# An antibody Fv against a bacterial STAS domain

The target is a bacterial STAS domain-containing protein, and the sequence here may cover just one domain of it. The site combines nonpolar helical side chains with charged residues on the helices and adjoining loops.

Target sequence: MGYPYVLRAGGPLQVSTVHPAQRVIRAPAVLGLPTREEFRHAANELMDEMAEGNGQLVVDLSETREVDSSGLNVLVMIHRHASDRRQAVVLRGVGPQLEYLLVLTKLDDLFAFEPGVPTPPRG

Starting Fv: VH: EVQLVESGGGLVQPGGSLRLSCAASEFMTDNDQFSWVRQAPGKGLEWVSVILRKGRTYYADSVKGRFTISRDNSKNTLYLQMNSLRAEDTGVYYCAREDMGALDYWGQGTLVTVSS VL: DIQMTQSPSSLSASVGDRVTITCQASQDISTFLNWYQQKPGKAPKLLIFDATSLQTGVPSRFSASGSGTDFTFTISSLQPEDIATYYCHQYRTERTTFGQGTRLEIK

All structures and binding effects here are computed, not measured. Binder residues carry H: or L: for the heavy or light chain, and target residues have no prefix. Numbering is sequential along each chain.

## CDR-H2 and the stretch from Glu99 to Asp109

The first step is H:K54V/L:T93S. H:Lys54 forms salt bridges with Asp108 and Asp109, and L:Thr93 hydrogen-bonds to Tyr100 through its backbone. Should this pair be adopted, the target is predicted to be held more weakly. H:Val54 finds no lasting contact, and L:Ser93 only grazes Gln97 and Tyr100. Losing a cation beside two carboxylates is a plausible cause, though either mutation may contribute.

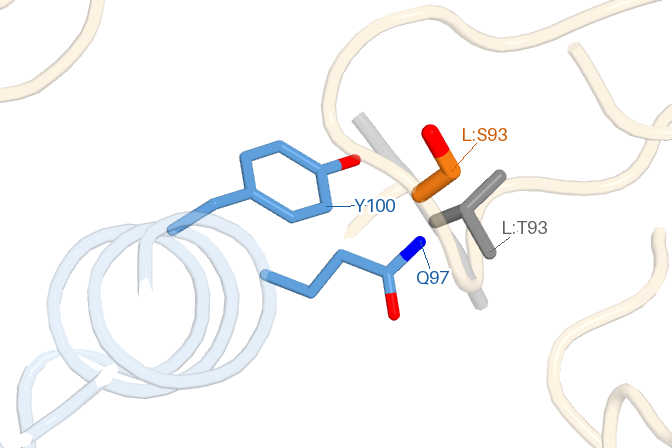
L:T93S near Gln97 and Tyr100, with the old side chain gray, the new one orange and target residues blue. Each close-up shows one of several predicted models, with close polar atoms joined by dashes; only those that persist from model to model count as bonds in the text.

Next comes H:R56H/H:Y58M. H:Arg56 lies against Val103 and pairs with Glu99, while H:Tyr58 rests on Tyr100. If these mutations are made, the binder is expected to bind about equally well. Neither new side chain keeps a steady contact, so the original ones seem dispensable. The starting design remains the running best.

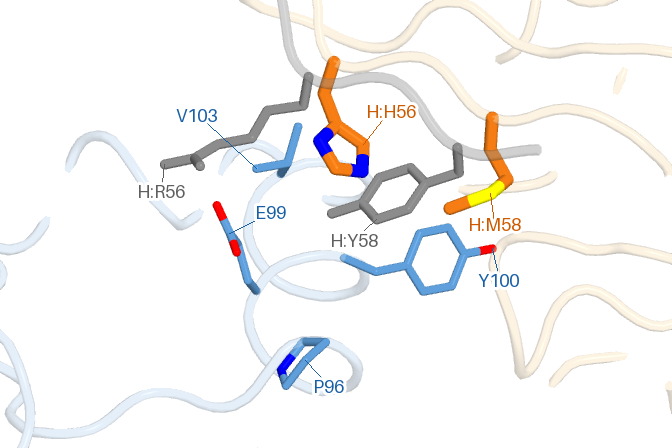
H:R56H/H:Y58M beside Glu99, Tyr100 and Val103.

H:L52T/H:R56S changes the same arginine along with H:Leu52, which covers Tyr100 and Val103. With both in place, the binder falls far below the running best in predicted binding. No reliable pose emerges. Since the arginine has already proved replaceable, suspicion falls on threonine, which offers less nonpolar surface than leucine.

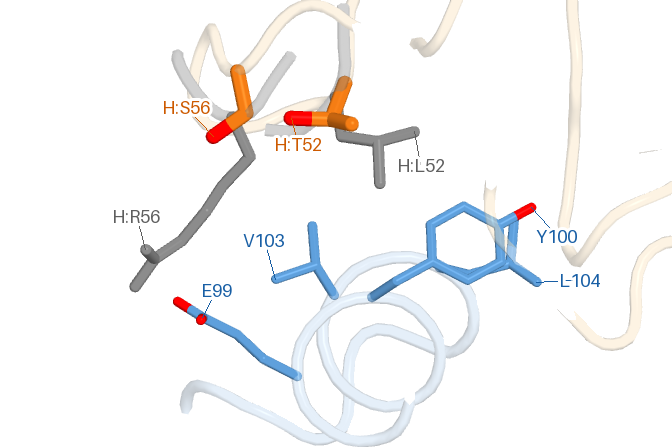
H:L52T/H:R56S near Glu99, Tyr100, Val103 and Leu104.

H:Y58D/H:E98K replaces the tyrosine on Tyr100 and the glutamate against Leu104. This combination is expected to weaken binding greatly. The pose is too uncertain to read, but an aspartate near Tyr100 or a lysine near Leu104 could be costly to bury.

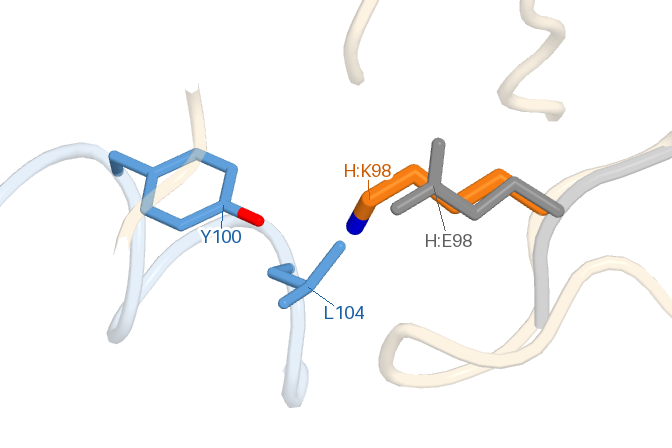
H:E98K near Tyr100 and Leu104, with the variant laid onto the earlier design's pose.

## CDR-H3 and its neighboring loops

In H:G101P/L:F32I, the original glycine just brushes Leu104, whereas the phenylalanine spans Asp68, Ser69, Leu72 and Leu101. Should both be adopted, the modelled hold on the target is weaker. No dependable pose results. Proline may constrain CDR-H3, or branched isoleucine may fit poorly where the ring lies.

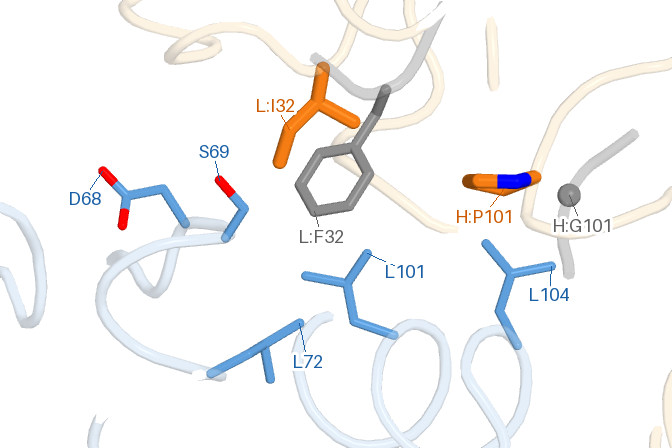
L:F32I/H:G101P with Asp68, Ser69, Leu72, Leu101 and Leu104.

H:R53K/H:G101I revisits that glycine and changes H:Arg53, which hydrogen-bonds to the Val103 backbone, leans on Lys106 and pairs with Asp108 and Asp109. If this change is made, predicted binding is worse. H:Lys53 keeps the salt bridges but loses the backbone bond, and H:Ile101 scarcely reaches Leu104 and Thr105. Charge alone may not replace arginine's guanidinium group, or the loop may need its glycine.

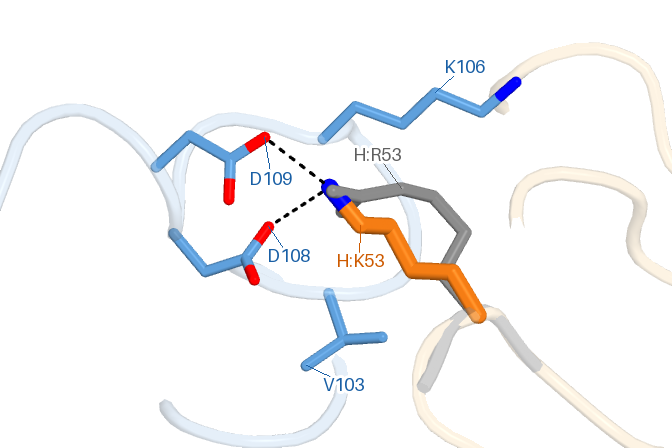
H:R53K among Val103, Lys106, Asp108 and Asp109.

The next step is L:Y91G/L:R92F. The backbones of these residues hydrogen-bond to Tyr100 and Gln97 respectively, and L:Tyr91 also presses against Leu104. With the pair in place, the binder is predicted to underperform the running best. Its placement is uncertain, but glycine plausibly leaves Leu104 uncovered and loosens the loop.

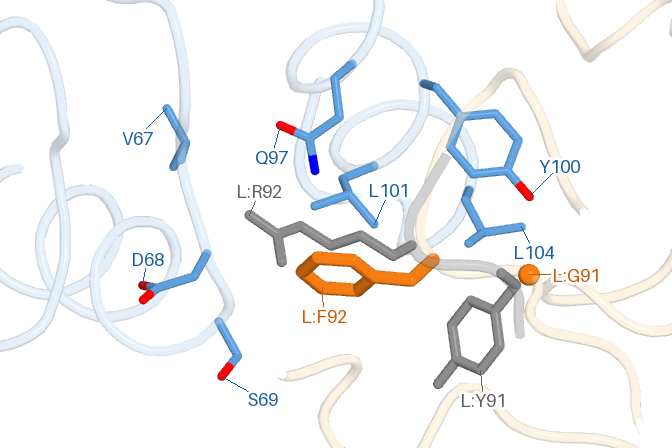
L:R92F/L:Y91G near Gln97, Tyr100, Leu101 and Leu104.

H:M100R/L:E94P alters a methionine on Thr105 and a glutamate on Tyr100. It is expected to improve binding, and it becomes the running best. Both new residues keep those partners, L:Asp50 gains a hydrogen bond to Ser69, and H:Leu52 slips off Val103. Proline may stiffen CDR-L3, and both mutations make the binder more positive toward a largely acidic site. Neither can be credited alone.

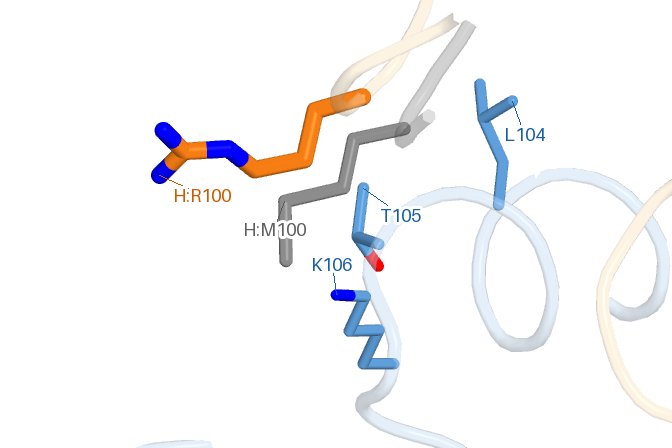
H:M100R beside Leu104, Thr105 and Lys106.

## CDR-L1 and the loop from Glu66 to Asp68

On this new background, H:L52K/L:D28N changes the leucine on Tyr100 and an aspartate close to the like-charged Glu66. Should it be adopted, the target is predicted to be held far more weakly. No trustworthy pose is found. Neutralizing the aspartate ought to ease repulsion, so the likelier problem is a charged lysine on a nonpolar patch.

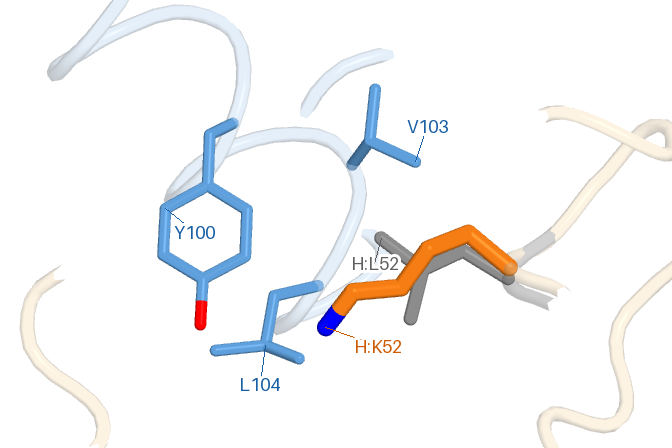
H:L52K near Tyr100, Val103 and Leu104, with the variant laid onto the earlier design's pose.

H:K54R/L:F32M exchanges the lysine paired with Asp108 and Asp109 and the ring now lying on Asp68 and Leu101. If both are made, the binder should bind about equally well by computation, so neither is kept. The new residues preserve those contacts, although hydrogen bonds elsewhere to Val103 and Ser69 give way to extra packing. Apparently either cation serves, and flexible, nonpolar methionine can stand in for the ring.

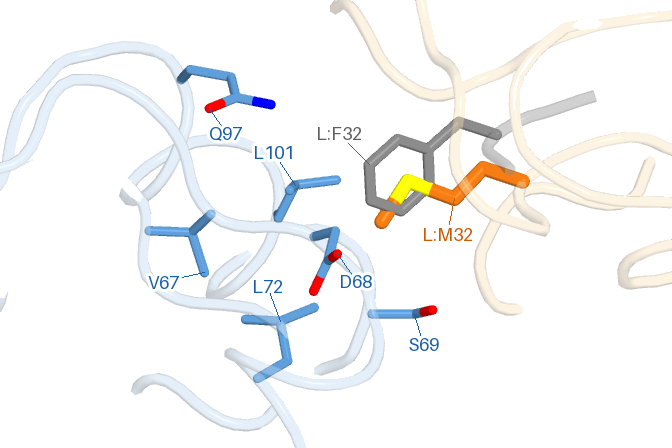
L:F32M with Asp68, Ser69, Leu72 and Leu101.

L:F32Q/L:R92F replaces that ring again, together with L:Arg92, which now forms a salt bridge with Glu66. With these in place, the binder trails the running best in the predictions. L:Gln32 retains only Leu101, and L:Phe92 lies against Glu66 and Gln97 with no charge to offer. A polar amide on leucine and the lost ion pair could both matter.

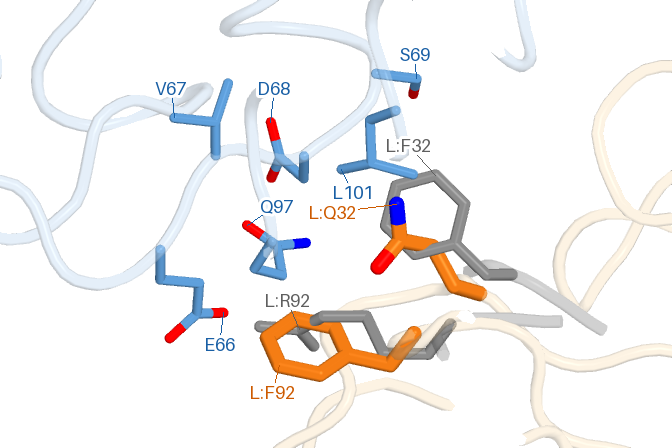
L:F32Q/L:R92F near Glu66, Asp68, Gln97 and Leu101.

H:G101N/L:S30V changes two small residues that only skim Leu104 and Asp68 respectively. It is expected to weaken binding. H:Asn101 adds no contact, L:Val30 meets Glu66 and Asp68, and H:Arg53 loses its bond to Val103. Valine may shield the carboxylates from water without compensation, though replacing the glycine is again a possible cause.

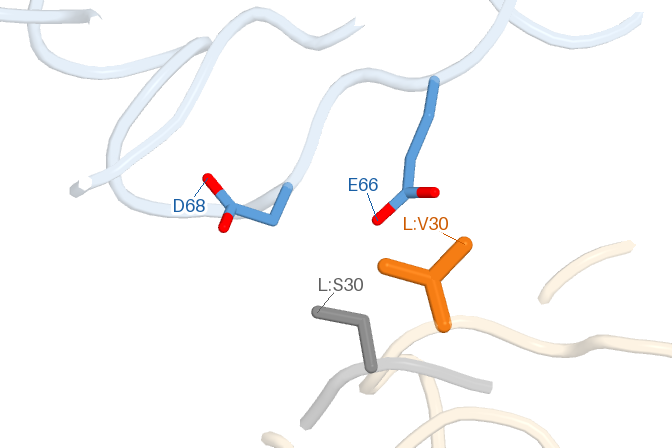
L:S30V beside Glu66 and Asp68.

## Leu104 and the flanks of the site

H:E98N/L:Y91F concerns two residues that rest on Leu104, the tyrosine also bonding to Tyr100 through its backbone. Should the pair be adopted, the predicted hold is tighter, and this becomes the running best. L:Phe91 keeps both interactions, while H:Asn98 hardly reaches Leu104. H:Leu52 regains Val103, H:Tyr58 settles on Tyr100 and L:Ser30 meets Asp68. Removing a charge and a hydroxyl may make Leu104 easier to bury, but the two effects cannot be separated.

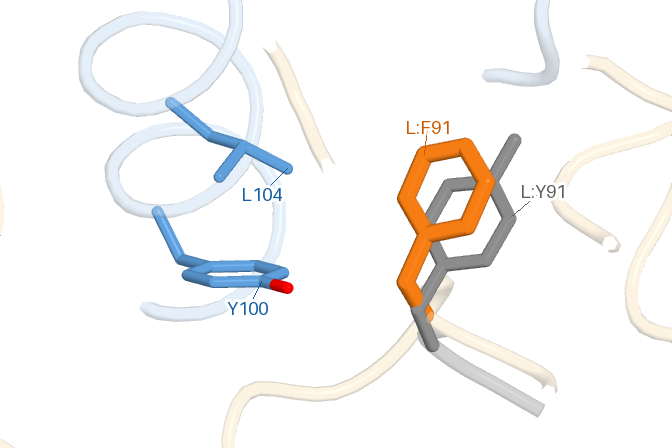
L:Y91F with Tyr100 and Leu104.

H:R56E/L:S30G changes the arginine on Glu99 and Val103 and the serine on Asp68. If it is made, modelled binding is worse. H:Glu56 has no stable partner, L:Gly30 barely reaches Asp68, and H:Tyr58 leaves Tyr100. Histidine was tolerated in place of this arginine, so repulsion from Glu99 or the missing serine may matter more than the lost salt bridge.

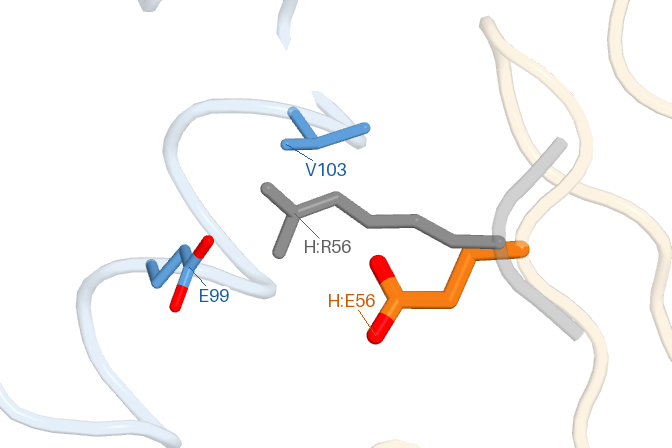
H:R56E near Glu99 and Val103.

H:N31Y/L:S30Y puts rings in place of an asparagine grazing Lys106 and the serine on Asp68. With both present, the binder is predicted to underperform the running best. H:Tyr31 only brushes Lys106 and Asp109. L:Tyr30 keeps Asp68 and hydrogen-bonds to Glu66, while L:Arg92 trades a bond to Val67 for one to Gln97. These contacts do not readily explain the decline.

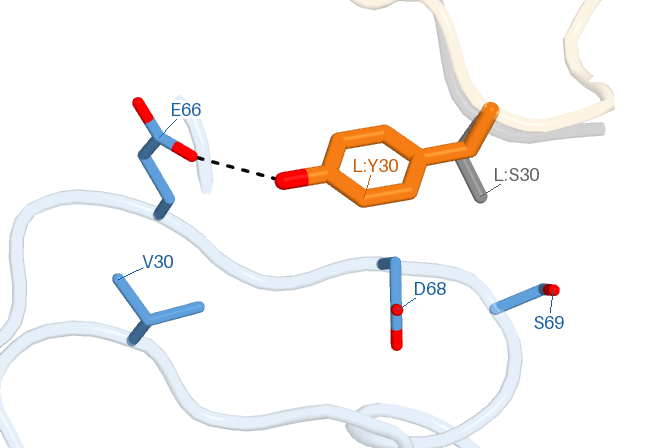
L:S30Y near Glu66, Asp68 and Ser69.

H:R53Y/L:P94Y replaces the proline on Tyr100 and the arginine that engages Val103, Lys106, Asp108 and Asp109. It is expected to weaken binding. H:Tyr53 lies along Val103 and Lys106 and hydrogen-bonds to Asp108, and L:Tyr94 stays on Tyr100. The arginine's salt bridges and backbone bond are gone, however, and new contacts elsewhere seem not to compensate. Losing proline's rigidity may also count.

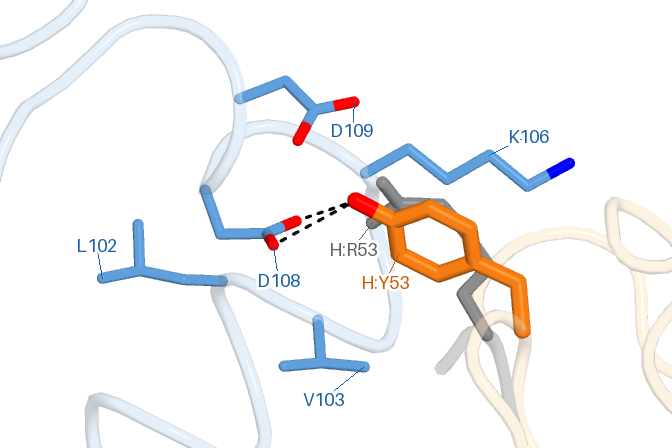
H:R53Y among Val103, Lys106, Asp108 and Asp109.

## The interface as a whole

The overall best design carries H:E98N/H:M100R/L:Y91F/L:E94P. Its predicted binding is far better than that of the start, with moderate confidence in the modelled interface.

Final Fv: VH: EVQLVESGGGLVQPGGSLRLSCAASEFMTDNDQFSWVRQAPGKGLEWVSVILRKGRTYYADSVKGRFTISRDNSKNTLYLQMNSLRAEDTGVYYCARNDRGALDYWGQGTLVTVSS VL: DIQMTQSPSSLSASVGDRVTITCQASQDISTFLNWYQQKPGKAPKLLIFDATSLQTGVPSRFSASGSGTDFTFTISSLQPEDIATYYCHQFRTPRTTFGQGTRLEIK

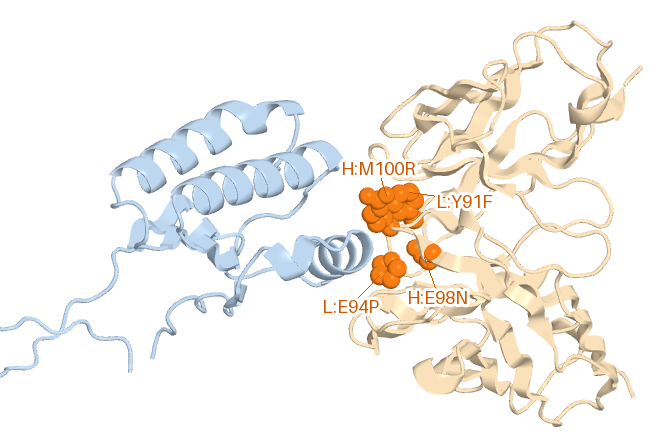
The final complex, with the target pale blue, the binder pale orange and side chains that differ from the start as orange spheres.

Because the mutations come in pairs, preferences at single positions are inferences. At the center, the predictions favor nonpolar cover for Tyr100, Leu101, Val103 and Leu104, supplied by H:Leu52, L:Phe91, L:Pro94 and phenylalanine or methionine at L:32. The CDR-L3 backbone adds hydrogen bonds to Tyr100, as H:Gln33 does to the backbone of Leu104. Neutral H:Asn98 and H:Arg100, on Thr105, belong to the favored combinations.

At the acidic edges, the predictions favor arginine at H:53 and lysine or arginine at H:54 for Asp108 and Asp109, with L:Arg92 and L:Ser30 facing the loop from Glu66 to Asp68. H:Gly101 is best left alone. They disfavor polar or charged replacements for H:Leu52, loss of the ring at L:91, an acid facing Glu99, and bulky neutral groups in place of the cations at the rim.